**Researcher:** The target is a FeS assembly SUF system protein from Chitinophagaceae: MIIEPQIIDALKTVYDPEIPVNIYDLGLIYSVQISGDVVQLVMTLTTATCPAAAFIPELVQTAVRGVPGVQDVQVHVTYEPRWNKSMMSGEARSILGYAL

The starting binder is a 126-residue nanobody: EVQLVESGGGLVQPGGSLRLSCAASGRTLSTAWMAWYRQAPGKGRELVAGIISSGRTAYADSVKGRFTISRDNAKNTLYLQMNSLRPEDTAVYYCAALLFPEDPASRRLGIPPMYWGQGTLVTVSS

Computed backbone of the complex, before any changes:
Amino acid sequence: MIIEPQIIDALKTVYDPEIPVNIYDLGLIYSVQISGDVVQLVMTLTTATCPAAAFIPELVQTAVRGVPGVQDVQVHVTYEPRWNKSMMSGEARSILGYAL
Amino acid sequence: EVQLVESGGGLVQPGGSLRLSCAASGRTLSTAWMAWYRQAPGKGRELVAGIISSGRTAYADSVKGRFTISRDNAKNTLYLQMNSLRPEDTAVYYCAALLFPEDPASRRLGIPPMYWGQGTLVTVSS
């Protein structure tokens, strides 16, 4: 049985190689759906991403697939809505030095 | 599937306030991206405010500090508190949600649709 906190914990292990904050705290995960043993995610990438960031959706899929009970992971990348720094957690904003 | 129904629109004087509600049914939307968009006459539809899966929010610059988006997960309802209203806020306001369809065949397509309400009119005029 899949539970939401385990999915969120897995998402928090995924990083952009050049950003010292995990992608969940960056606010890159727009929607999380659990349907039985399938996890479906909608996410975005920032305009500040490096070329290696193109692999982040695959890293997300791999991390979430590792959660007990998950049989399949579907990840969709969207740029609507455009990402905004207010989507970051307060801790992430502090780490990255964005103005309060 | 999911249905979104807006309410709370109306005629209000400049400087006034309104609270819009969007009742969601058919599915629980606590971890979905949800948002308010608006469309003024002769213009395109624009994002006003959004709330992502974690509960964090974003606002259009034109409404920041005046509008507040919130979600009541127990009532499956999205709100928009609009304060200090101006004539340029006049528009049809739409509730939206971004989700994969529940139907397995539709999910196989891999592109989650945006679900829209029918809209509620807000008119700000003296």

Where does it sit?

**Modeller:** CDR1 and CDR2 hydrogen-bond to the target strand that begins at Y30, and CDR2 also reaches target Y24 and the region around M87. CDR3 covers target strand residues Q33, Q40, V42 and H76. Numbering is sequential along each chain, with no antibody scheme. All structures and outcomes here are computed predictions, untested by experiment.

**Researcher:** What does S54A/R107I, in CDR2 and CDR3, do to the starting design?

**Modeller:** Predicted affinity falls sharply. Binder S54 originally rests against target Y24, and R107 against target Q40. The mutant cannot be placed reliably, so its contacts are unknown and neither mutation can be singled out.

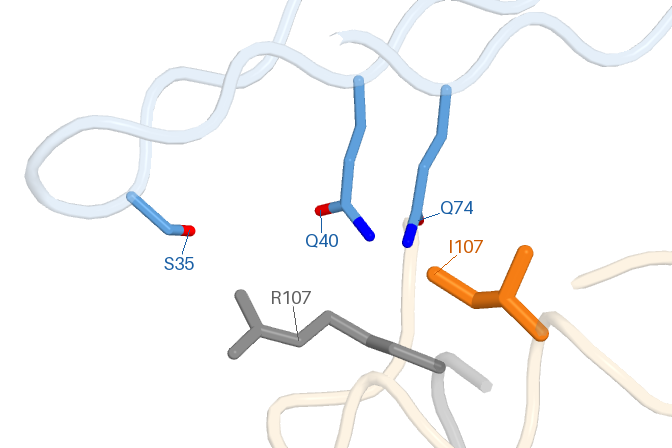
R107I laid onto the earlier pose near target S35, Q40 and Q74, with the old side chain gray, the new orange and target residues blue. Each close-up shows one of several predicted models, with close polar atoms joined by dashes; the description keeps to bonds found in a majority of the models.

**Researcher:** And R107L alone?

**Modeller:** The predicted effect is strongly negative, again without a dependable pose. Arginine's long, polar side chain may suit the surface around target Q40 better than a branched hydrocarbon does.

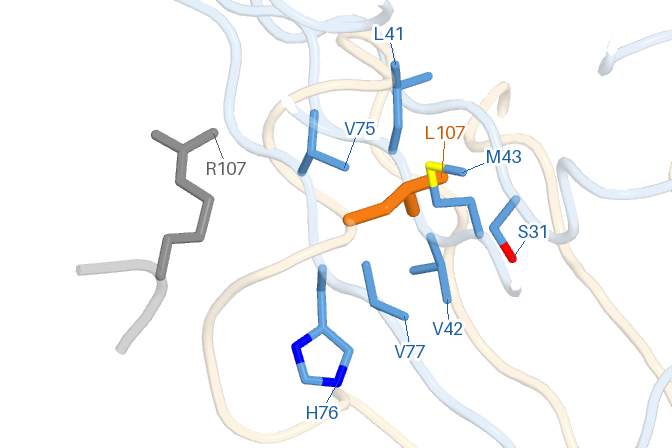
R107L laid onto the earlier pose, with target L41, V42 and H76.

**Researcher:** How about S53H/R56S, both in CDR2?

**Modeller:** Predicted affinity is about the same, so the start remains the working design. Histidine gives up serine's hydrogen bond to the target I29 backbone but bonds to target E4 and Y24. Binder S56 keeps arginine's bond to the target M87 backbone while losing its reach to Y24, M88 and S89.

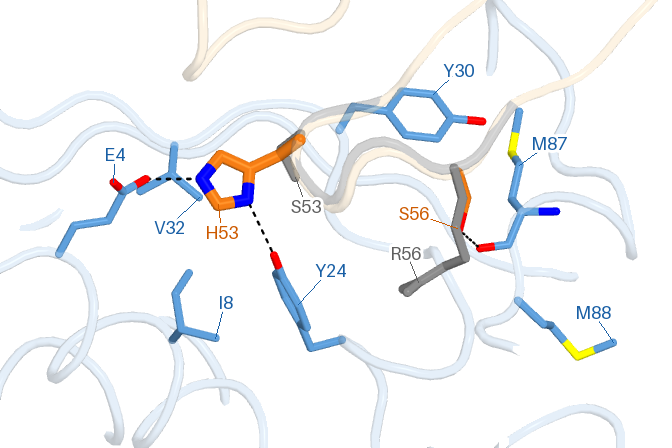
S53H/R56S with target E4, Y24, Y30 and M87.

**Researcher:** What about S53K/F100L, spanning CDR2 and CDR3?

**Modeller:** That mutant is far inferior by the score and has no trustworthy placement. It replaces both a small residue beside target Y30 and S31 and an aromatic ring lying across target Q33, Q40, V42 and H76. Either change could be responsible.

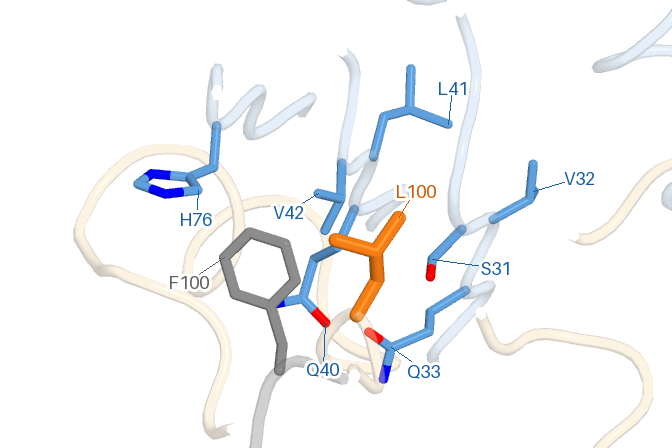
F100L laid onto the earlier pose, with target Q33, Q40, V42 and H76.

**Researcher:** And R27T/W33I in CDR1?

**Modeller:** The pair is expected to reduce affinity greatly, and its pose is uncertain. Binder R27 only grazes target Q33, whereas W33 lies against target Y30 and P81. That makes W33I the likelier cause, though it is not isolated.

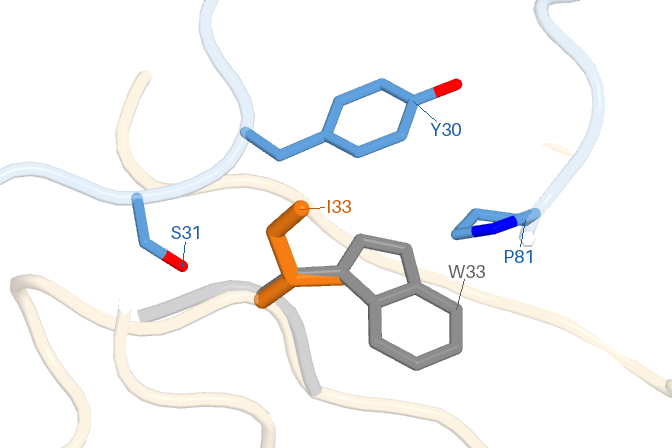
W33I laid onto the earlier pose, with target Y30, S31 and P81.

**Researcher:** What happens with W33T/R56K, in CDR1 and CDR2?

**Modeller:** The predicted effect is neutral, and neither mutation is kept. Threonine still touches target Y30 and P81 and adds a hydrogen bond to the Y30 backbone. Lysine stays against target M87 through S89 but lacks arginine's hydrogen bonds. Gains and losses may cancel.

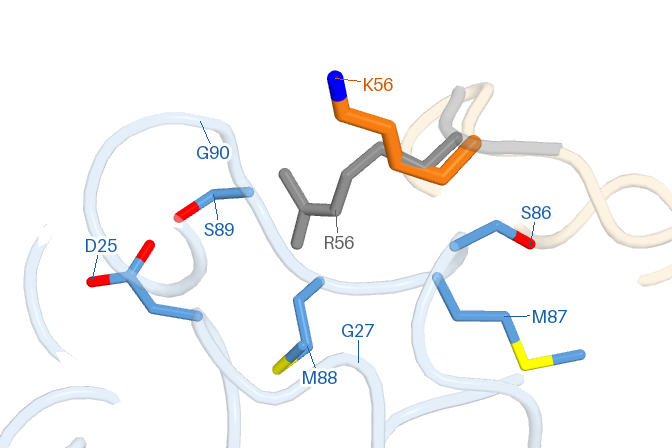
R56K with target M87, M88 and S89.

**Researcher:** And G110Y/M114Y in CDR3?

**Modeller:** Predicted affinity rises substantially, and this becomes the working design. Binder Y110 keeps glycine's backbone hydrogen bond to target H76 and adds a ring against target Q74. Binder M114 has no steady partner, but tyrosine there meets target E80 and bonds to its backbone. Both seem to extend the interface, though this mutant cannot divide the credit.

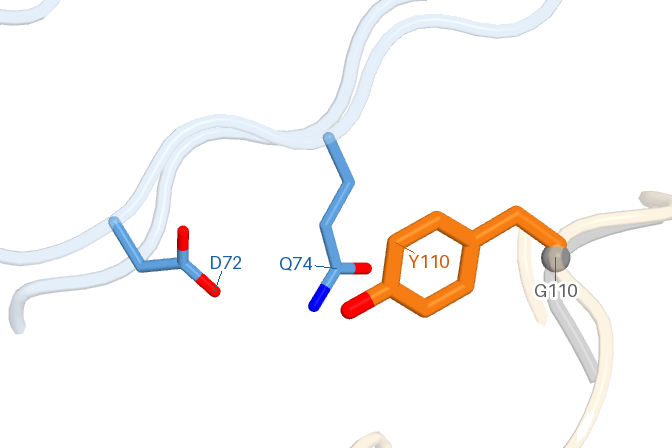
G110Y with target D72 and Q74.

**Researcher:** What does W33F do in CDR1?

**Modeller:** The modelled interface improves, so F33 is carried forward. Like tryptophan, it lies against target Y30 and P81, with backbone bonds to Y30 and S31. The smaller ring may fit more comfortably, but its unchanged contacts do not explain the gain.

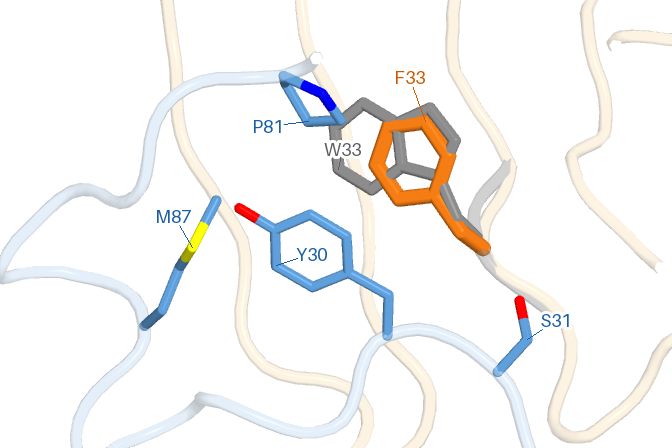
W33F with target Y30, S31, P81 and M87.

**Researcher:** And R56K by itself, in CDR2?

**Modeller:** Predicted affinity falls, and arginine stays. Lysine preserves the charge and still touches target M87 and M88, but loses the hydrogen bonds to the target Y24 and M87 backbones. Bonding to the backbone therefore seems to matter more here than charge.

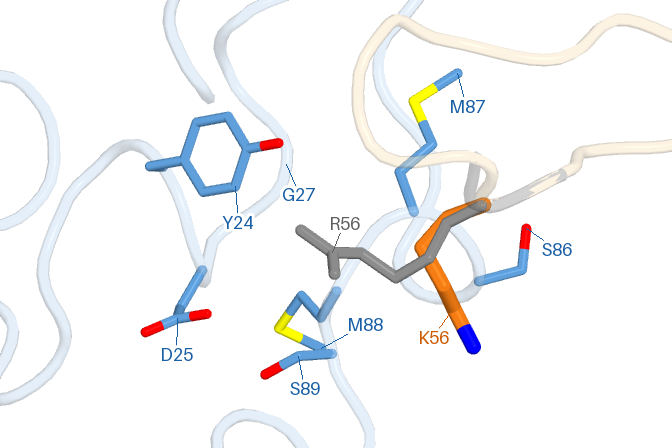
R56K with target Y24, M87, M88 and S89.

**Researcher:** What about F33R in CDR1?

**Modeller:** It is expected to reduce affinity severely, and no reliable arrangement emerges. A charged, flexible chain is probably a poor substitute for a ring against target Y30 and P81.

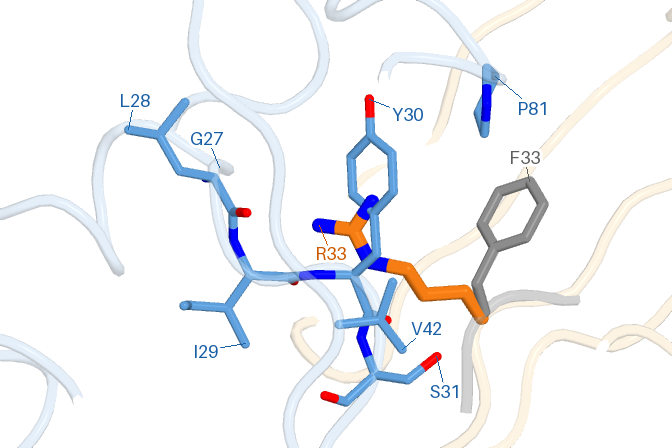
F33R laid onto the earlier pose, with target Y30, S31 and P81.

**Researcher:** And P112A in CDR3?

**Modeller:** The predicted effect is positive, and A112 joins the working design. Proline touches target V42 and H76, while alanine gives up V42 and gains a backbone hydrogen bond to H76. Unlike proline, alanine has a backbone NH to donate, which may explain the benefit.

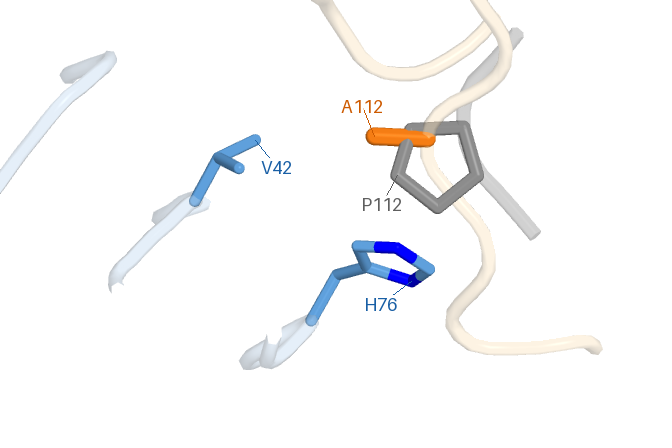
P112A with target V42 and H76.

**Researcher:** How does S53R fare in CDR2?

**Modeller:** The modelled interface deteriorates markedly. Arginine forms a salt bridge with target E4, but loses serine's bond to the target I29 backbone and its contact with S31. Histidine loses those too in the tolerated double mutant, so the trouble may be accommodating a long, charged chain.

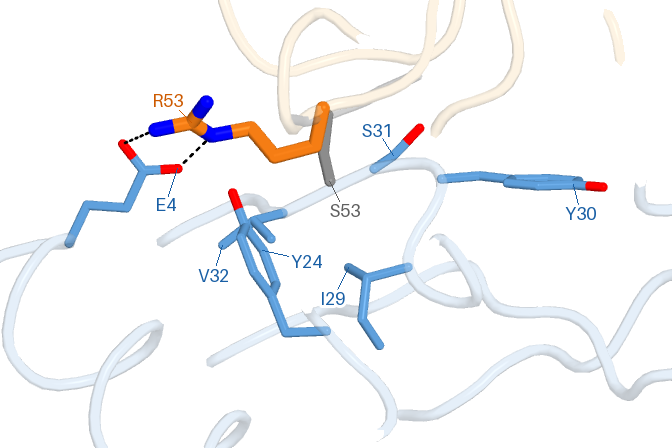
S53R with target E4, I29, Y30 and V32.

**Researcher:** And R56S alone, in the same loop?

**Modeller:** Predicted affinity holds roughly steady, and the working design keeps arginine. Binder R56 now bonds to the target M88 backbone, and serine bonds to that of M87 instead, while covering less surface. This supports the idea that a hydrogen bond there counts for more than size.

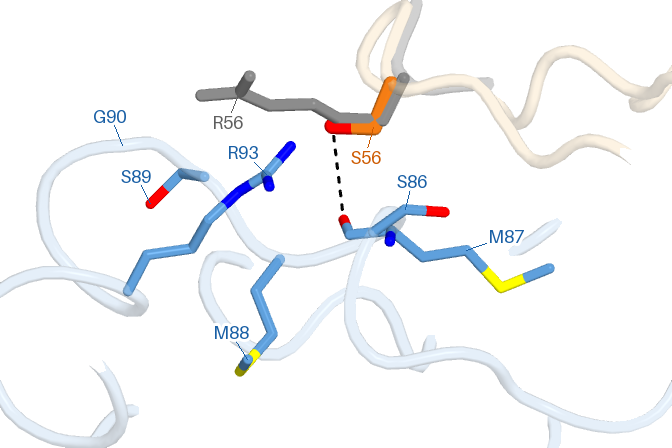
R56S with target M87, M88 and S89.

**Researcher:** What about R56L/L99Y, in CDR2 and CDR3?

**Modeller:** By the score it is far inferior, with its position on the target unresolved. Leucine's side chain cannot replace arginine's hydrogen bond, and tyrosine adds bulk where binder L99 meets target Q33. Either or both could be to blame.

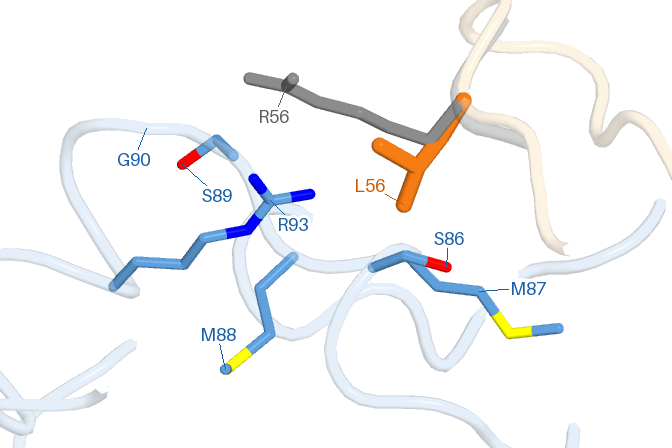
R56L laid onto the earlier pose, with target M87, M88 and S89.

**Researcher:** And F33P in CDR1?

**Modeller:** Predicted affinity falls steeply, leaving no credible pose. Proline removes both the aromatic ring and the backbone NH, which probably disrupts this position's pairing with target Y30 and S31.

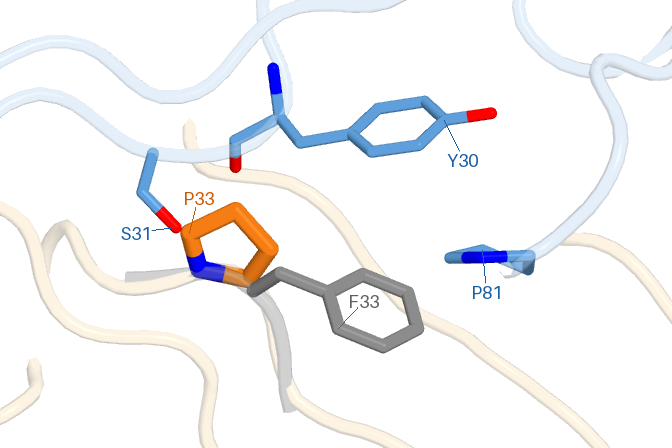
F33P laid onto the earlier pose, with target Y30, S31 and P81.

**Researcher:** What does I52L do in CDR2?

**Modeller:** Its predicted effect is strongly negative. Leucine touches the same target residues, G27, Y30 and M87. Elsewhere, though, binder S53 loses its bond to target I29, R107 its bond to target S35, and A58 its contact with target N84. The different branching may shift how the nanobody sits.

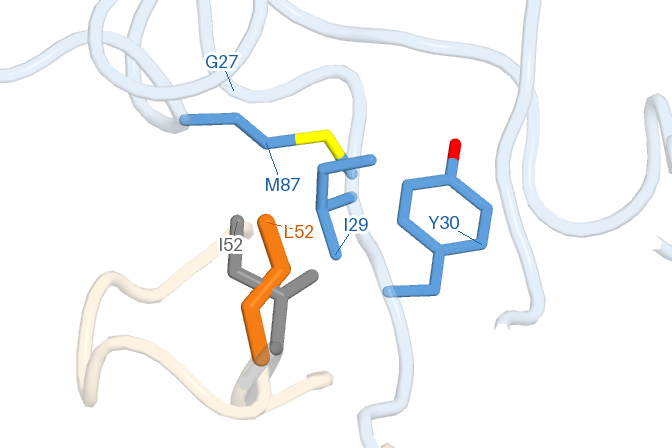
I52L with target G27, I29, Y30 and M87.

**Researcher:** And F33V/T57Q, in CDR1 and CDR2?

**Modeller:** Together they are expected to reduce affinity greatly, and the new contacts cannot be assigned. Valine offers less surface than phenylalanine to target Y30 and P81, while binder T57 bonds through its backbone to target S86. Their effects cannot be separated.

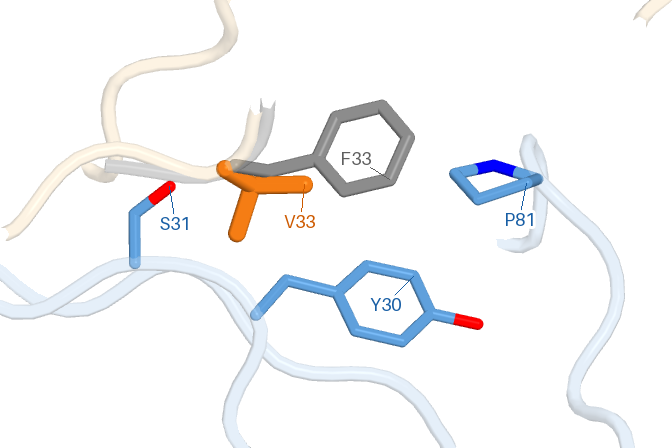
F33V laid onto the earlier pose, with target Y30, S31 and P81.

**Researcher:** What about Y110G in CDR3?

**Modeller:** The modelled interface deteriorates badly. Glycine loses the contact with target Q74 and the backbone bond to H76, only brushing target H76 and V77. Binder Y114 is still present, so Y110 matters in its own right, perhaps by steadying the loop.

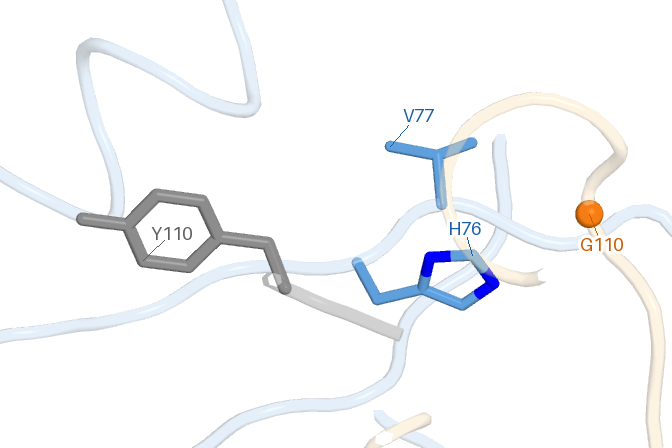
Y110G with target H76 and V77, the old binder laid onto the new pose.

**Researcher:** Which design is best overall?

**Modeller:** The one carrying W33F/G110Y/P112A/M114Y, which is far superior to the start by the score and has a confidently predicted interface: EVQLVESGGGLVQPGGSLRLSCAASGRTLSTAFMAWYRQAPGKGRELVAGIISSGRTAYADSVKGRFTISRDNAKNTLYLQMNSLRPEDTAVYYCAALLFPEDPASRRLYIAPYYWGQGTLVTVSS

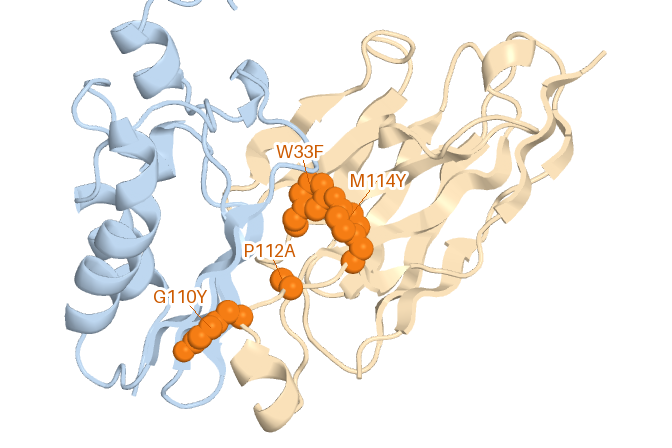
The whole complex, with the target pale blue, the binder pale orange and side chains that differ from the start as orange spheres.

**Researcher:** So what does this target want from a binder?

**Modeller:** The predictions favor backbone hydrogen bonds along target Y30 to Q33, supplied by binder positions 31, 33, 53, 98 and 100. Against target Y30 and P81 they prefer phenylalanine at binder 33. In CDR2 they favor isoleucine at 52, serine at 53, where histidine also seems tolerated, and a side chain at 56 that can bond to the target backbone near M87, such as arginine or serine.

In CDR3, the favored design spreads F100 across the target strands, sets polar R107 by target S35 and Q40, and has Y110 and A112 bonding through their backbones to target H76. Binder Y114 reaches target E80, though its separate worth is unknown.

The predictions argue against arginine or proline at binder 33, arginine at 53, leucine at 107 and glycine at 110. Even conservative mutations, I52L and R56K, are expected to reduce affinity, so matching a side chain's size or charge is not enough at this site.